# Side-chain substitutions in a minibinder against an HU family protein

The binder covers a surface of helices, strands and loops on an HU family DNA-binding protein from Microbacterium keratanolyticum. Nonpolar side chains make up much of this surface, with acidic residues along one helix and arginines nearby.

Target sequence: MSTTIEPREKKTAESRISRTEFVQRAARRAKLPVRTMQAAYDALTEEIIDLVKAKNRVTLTGFGRFYQQPHKGHLAQASPGEKGSSTTRVPDYVVLKFSATRDANRRLSMTDEEAAAELLQKRRPVQRKTAAAGGQEG

Starting binder, 85 residues: DDDDDDDDDDDESSIESDARFFKSVLRKVPRKARDNGDDSDEYDPSFIQDVRRFLFKFMLYLLRRAGASEEDIRRFRRIFRRLIS

Predicted structure:
């Protein structure tokens, strides 16, 4: 197997947002100190894990649900270079799984133009009365 | 495999489910903040209150997106008042 040093350049096709960057972006959006958002993030994610570990389904409406998915154990080769009699049993385990709502998936597929059009539809002039606070002609 | 078979994954009371989750989160904020804080300032009551108020506002955002009425919002403000005041 010949190895050509083609991808010695850094990986440029994948973009990743770290937890730290995510929290900073969320804090900026919410106009909150980063440490406040970090604490909120920790409380949310840790509670999701705790509840899912207790076999609960955690649903955030309009976003998705978190649950555990069991995976069946299997036999695995301990080392690929060793003799074939070296096998190890991987026990059953669970993984945290997320399934988005249809609305969340729809929003992922929206263009900026479609999203803007939806907001305009929601602000039709016929819609009045209870939303007096935000309505201002302009 | 076949994880997206129905639209009815959401419960009929998704608003109540969200509120239940956030109540559990809000109840645990003091403990979670203390465990994660390397900084003694993180145990400050005003800091904890800021975290709780944000989480409550985030809950309200999700509920409104799910179609909660303004009456529902007022009701939840009353229910959660002890936790966020």

All structures and effects on binding are computed, reflecting how a structure prediction model judges the interface, and none is measured. Each variant carries substitutions in the binder and is compared with the incumbent, the best design up to that point.

## Contacts along the target's central helix

The predicted change in binding for V25A+F47Y is a large decrease. In the starting binder, V25 on helix 1 packs against target A43, L44 and E47, while F47 on helix 2 lies against target R35, T36 and A39. The variant has no reliable pose. Either the smaller alanine or the added tyrosine hydroxyl could be responsible.

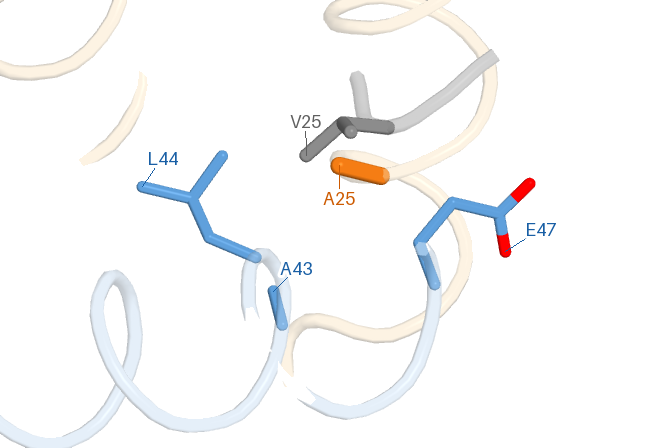
V25A beside target A43, L44 and E47, with the old side chain in gray, the new one in orange and target residues in blue. Only one of the repeated predictions is pictured each time, with dashes for its possible hydrogen bonds; a bond that most other predictions lack is treated as absent in the text.

S14A+F47L is predicted to strengthen binding. In helix 1, alanine only grazes the target T61 that serine packs against. Leucine keeps the contacts with target T36 and A39 but not R35. The pose shifts: binder D50 reaches target T36, binder D9 loses its salt bridge to target R65, and binder L55 leaves target A40. A smaller nonpolar residue at 47 may let the helix settle differently, though neither substitution is isolated. Both carry forward.

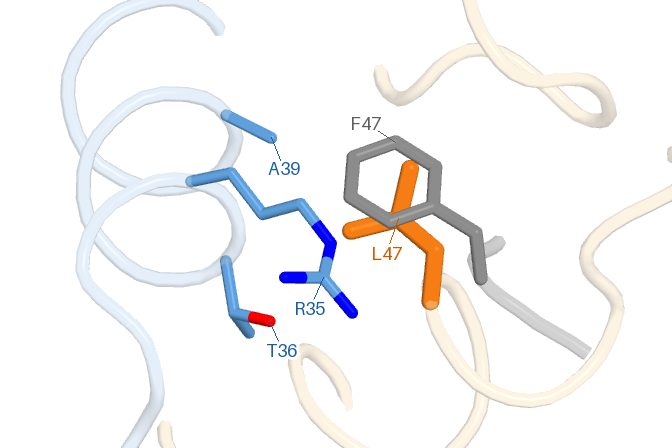
F47L with target R35, T36 and A39.

The binder with V25A+K28R+L55F+R65S is expected to outbind the incumbent. Alanine keeps valine's partners, which makes tyrosine the likelier culprit in the first variant, although the background differs. In helix 1, arginine retains lysine's salt bridges to target E47 and D50 and adds one to E46, as suits its broad charged group. On helix 2, phenylalanine keeps target L44 and also reaches A40. Serine removes a positive charge from beside target R107 and hydrogen-bonds to it, with a backbone hydrogen bond to target K122 as well. Any of these may contribute, and all four substitutions are kept.

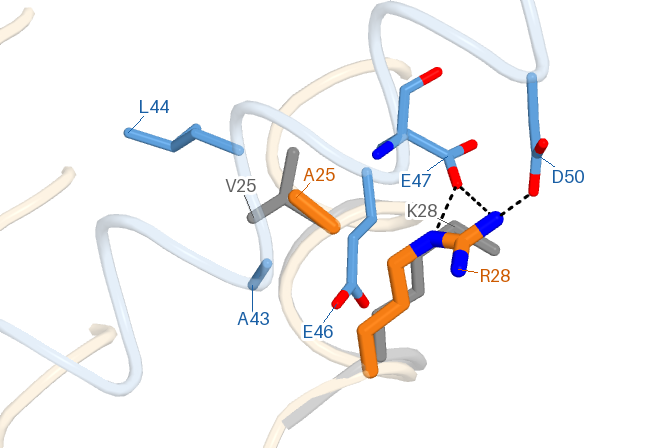
K28R and V25A with target A43, L44, E46, E47 and D50.

As a result of A25F+F54V, much predicted affinity is lost. Binder A25 sits close against target A43, L44 and E47, where a ring may not fit. F54, on helix 2, spans target A30, L32, M37 and A40, a patch that valine is probably too short to cover. No dependable pose emerges to separate crowding from lost packing.

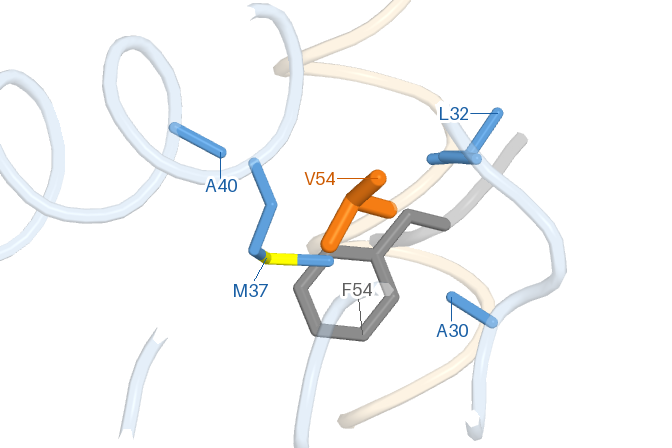
F54V with target A30, L32, M37 and A40.

## The target's strands and adjoining loop

The computed effect of D18F+L47G is a large drop in binding. Binder D18, in helix 1, hydrogen-bonds to target T61, including its backbone, whereas phenylalanine only packs against L60 and T61. Glycine gives up leucine's packing on target T36 and A39, barely brushing T36, and binder L62 loses target F63. The lost hydrogen bonds, the lost packing and glycine's poor helix propensity are all plausible causes.

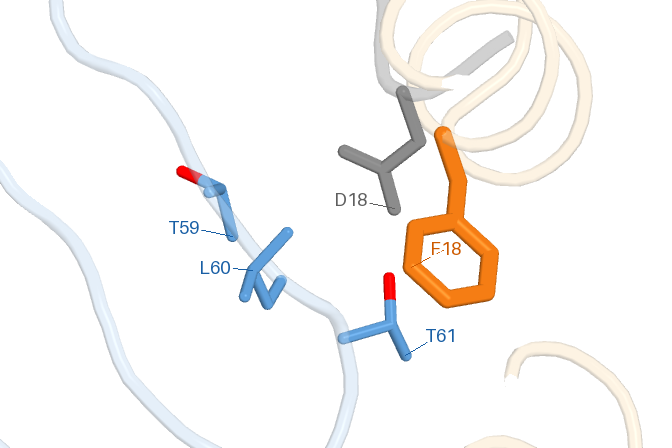
D18F with target T59, L60 and T61.

F22E+S24D is predicted to weaken binding greatly. In helix 1, F22 rests on target L44 and L60, and S24 on target E47. The model cannot place the variant with confidence. In the incumbent's pose, one new carboxylate would face leucines and the other a like charge, both probably unfavorable.

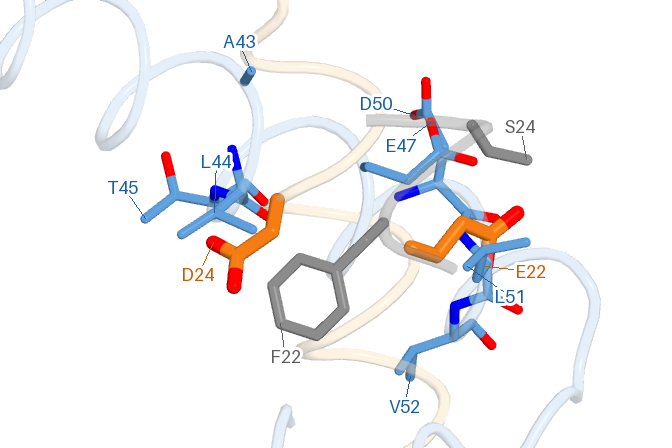
F22E and S24D, with the variant laid onto the earlier design's pose, near target A43, L44, T45, E47, D50, L51 and V52.

In the model, the binder with V29H+A66Y falls far short of the incumbent. V29 in helix 1 just grazes target A43, and A66 in helix 2 just grazes target G62 and D103. The variant lacks a credible pose. Such light contacts explain little, although these sites may have no room for rings.

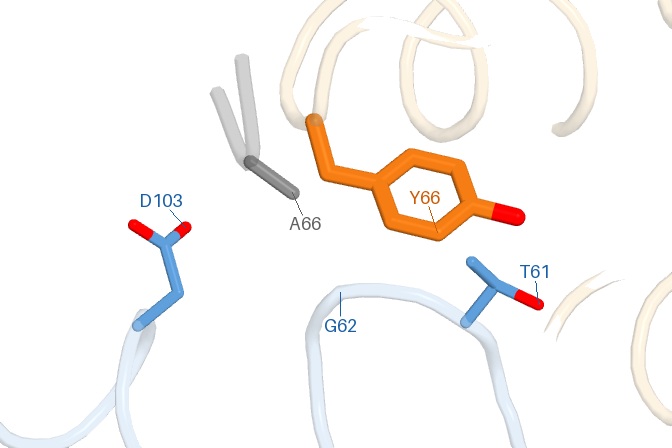
A66Y with target T61, G62 and D103.

## The interface rim and the nonpolar patch

With R53K+S65T, predicted affinity is neither appreciably gained nor lost. Position 53, on helix 2, has no steady target contact as either residue. Threonine still packs against target R107 but lacks serine's hydrogen bonds to R107 and K122, which suggests that these bonds add little. The incumbent stays.

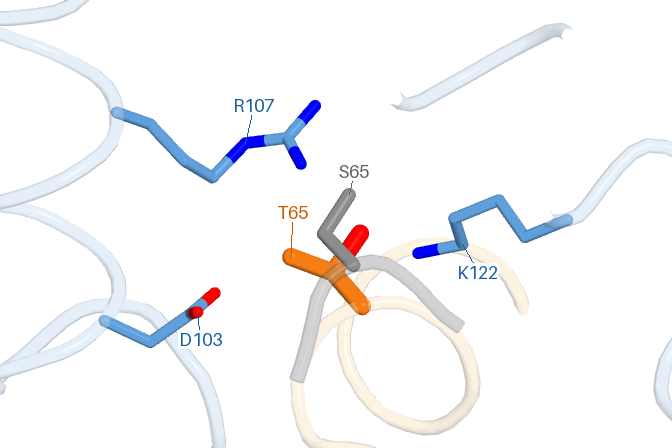
S65T with target D103, R107 and K122.

The modelled change in binding for D7Y+S65V is negligible. Position 7, in the binder's acidic opening loop, makes no lasting target contact before or after. Valine, like threonine, packs on target R107 without hydrogen bonding, so a small uncharged residue appears sufficient at 65. Neither substitution is retained.

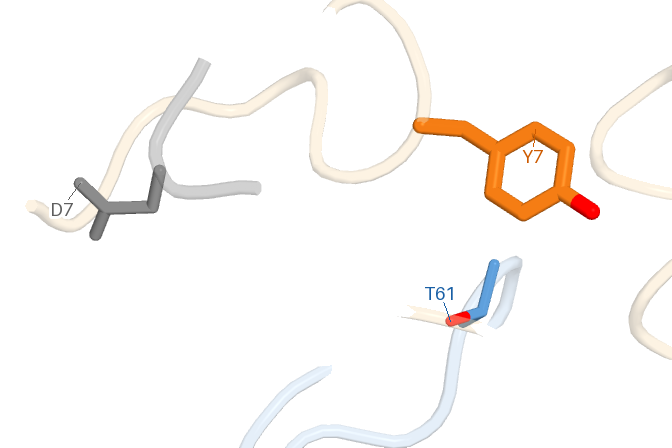
D7Y and target T61, with the old binder laid onto the new pose.

D7L+F21I+D50I+F55Q is computed to weaken binding sharply. Binder F21, in helix 1, lies against target L44, E47, I48, L51, V58 and L60, a mostly nonpolar patch that isoleucine would fill less fully. Glutamine puts a polar amide where F55 covers target A40 and L44. Binder D7 has no steady contact, and binder D50 on helix 2 only brushes target L32 and T36. With no reliable pose, the two lost rings are the likeliest explanation.

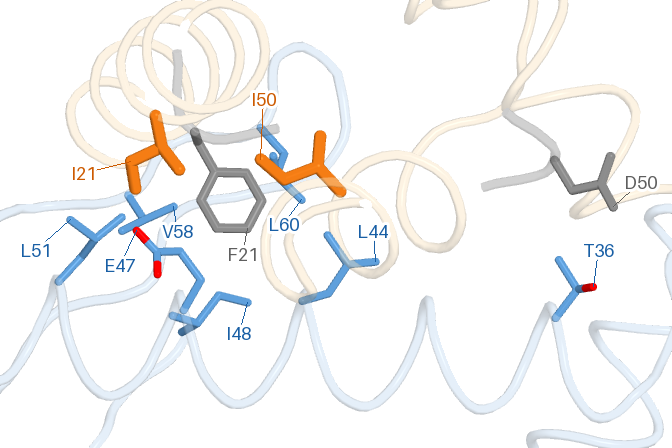
F21I and D50I, with the variant laid onto the earlier design's pose, near target T36, L44, E47, I48, L51, V58 and L60.

## The target's acidic edge and its surroundings

The binder with R28K+L62I is predicted to underperform the incumbent. Lysine keeps the salt bridges to target E47 and D50 but not E46. On helix 2, isoleucine packs on target T61 instead of leucine's partner, F63. Binder F22 also loses target L60, and binder A25 loses target A43. The result fits a preference for arginine, but the β-branched isoleucine could equally be disturbing the packing.

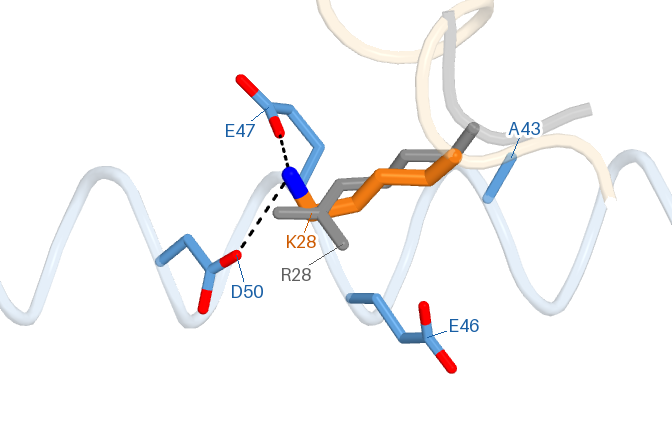
R28K with target A43, E46, E47 and D50.

As a result of S24G+P30Q+A33V+D72N, predicted affinity rises. Glycine only skims the target E47 that serine packs against, and glutamine loses proline's faint contact with target A39. Positions 33 in helix 1 and 72 in helix 3 have no steady target contact either way. Binder D50 gains packing on target L32, while binder A25 loses target E47. These contacts do not explain the gain, though removing a proline may steady helix 1. This variant becomes the incumbent.

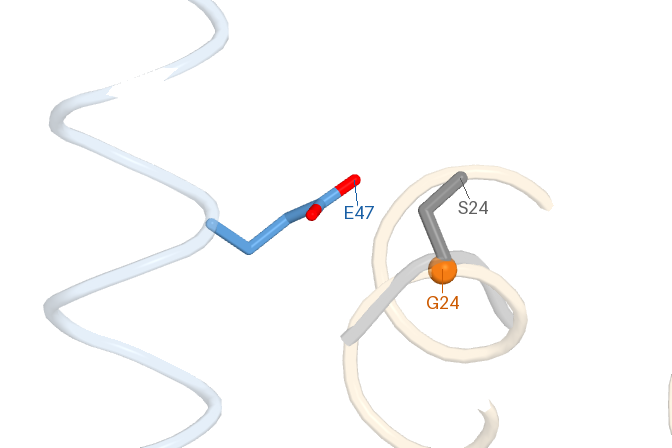
S24G with target E47.

The predicted change for F21W+R28E+L63A+A66G is a steep decrease in binding. Tryptophan may overfill the patch around target L44, I48 and L60 that F21 occupies. Glutamate replaces R28's attraction to target E46, E47 and D50 with probable repulsion. On helix 2, L63 packs on target T61 and A66 grazes T61, G62 and D103, and both are cut short. No trustworthy pose results, and the causes cannot be separated.

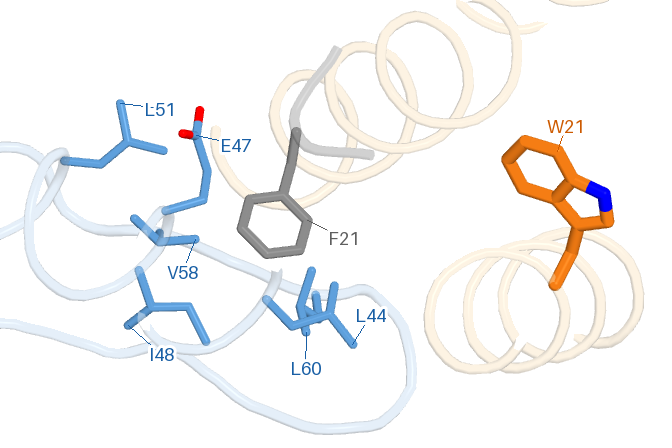
F21W, with the variant laid onto the earlier design's pose, near target L44, E47, I48, L51, V58 and L60.

## Central and outlying positions on the binder helices

F21K+V29A+L47I+V51N is expected to weaken binding severely. Lysine would bring a charge into F21's largely nonpolar site, and asparagine an amide to where V51, on helix 2, meets target A40. The changes at binder V29, which grazes target A39 and A43, and binder L47, which packs on target T36, are chemically milder. The pose is unresolved, so the cost of burying polar groups remains an inference.

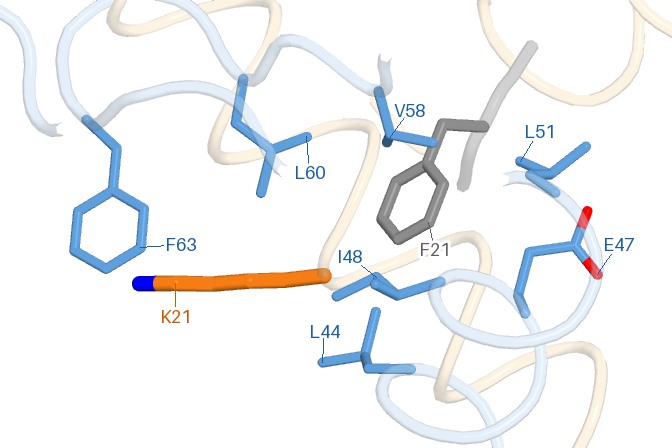
F21K, with the variant laid onto the earlier design's pose, near target L44, E47, I48, L51, V58, L60 and F63.

The binder with R34A+E71R roughly matches the incumbent in predicted binding. Neither position, in helices 1 and 3 respectively, holds a steady target contact before or after. The salt bridge between binder D44 and target R35 disappears without evident cost, suggesting that it is dispensable. The incumbent is unchanged.

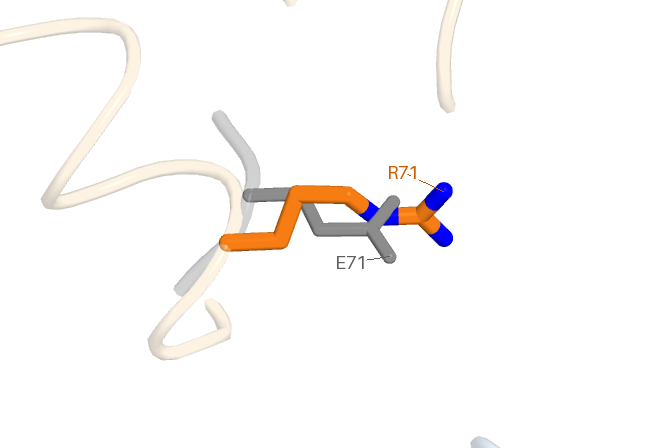
E71R, with no target residue close enough to be drawn.

With A25P+R28K+F54A+M59K, a large share of the computed affinity is lost. Proline keeps alanine's contacts with target A43 and L44 and adds E47, but may strain helix 1. Lysine at 28 again lacks the salt bridge to target E46. Alanine merely brushes target L32, T36 and A40, leaving F54's patch largely bare. On helix 2, K59 grazes target L60 and T61, where methionine has no steady contact. The pose shifts, and binder D18 loses its hydrogen bond to the backbone of target T61. New contacts, including a hydrogen bond from binder K57 to the backbone of target A30, apparently do not compensate.

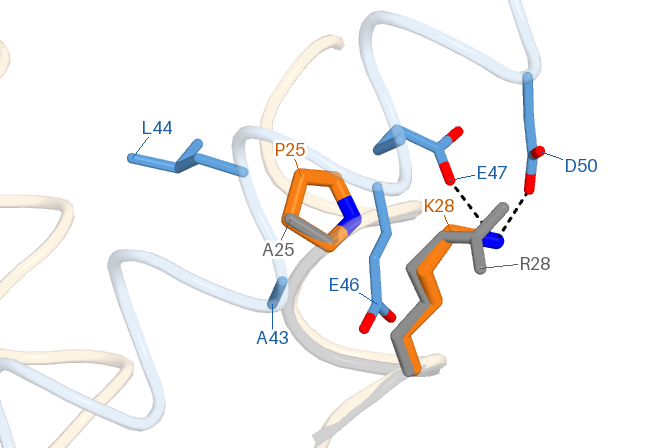
R28K and A25P with target A43, L44, E46, E47 and D50.

## The resulting interface

The best design overall carries S14A+F47L, V25A+K28R+L55F+R65S and S24G+P30Q+A33V+D72N. Its interface is confidently modelled, and it is predicted to bind far better than the starting binder.

Final sequence: DDDDDDDDDDDESAIESDARFFKGALRRVQRKVRDNGDDSDEYDPSLIQDVRRFFFKFMLYLLRSAGASEENIRRFRRIFRRLIS

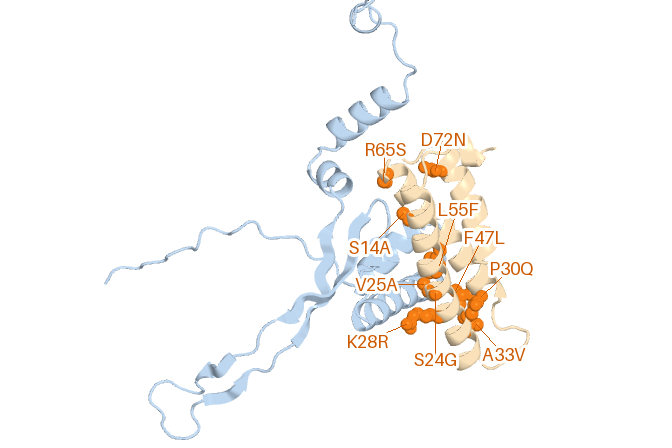
The whole final complex, with the target in pale blue, the binder in pale orange and side chains that differ from the start as orange spheres.

Because substitutions come in groups, preferences at single positions are inferred. The predictions favor a nonpolar core built on phenylalanines: binder F21 against target L44, I48, L51, V58 and L60, F22 against L44 and L60, F54 against A30, L32, M37 and A40, and F55 against A40 and L44. Around this core, they favor a small residue at binder position 25, leucine at 47, valine at 51 and leucines at 62 and 63.

Among polar contacts, the predictions favor arginine at binder position 28 facing target E46, E47 and D50, and aspartate at 18 hydrogen-bonding to target T61. Beside target R107, serine, threonine and valine serve about equally at binder position 65. They disfavor variants that shrink the core rings, put polar groups on the nonpolar patches, bring acids to the acidic edge, or add rings at binder positions 25, 29 or 66.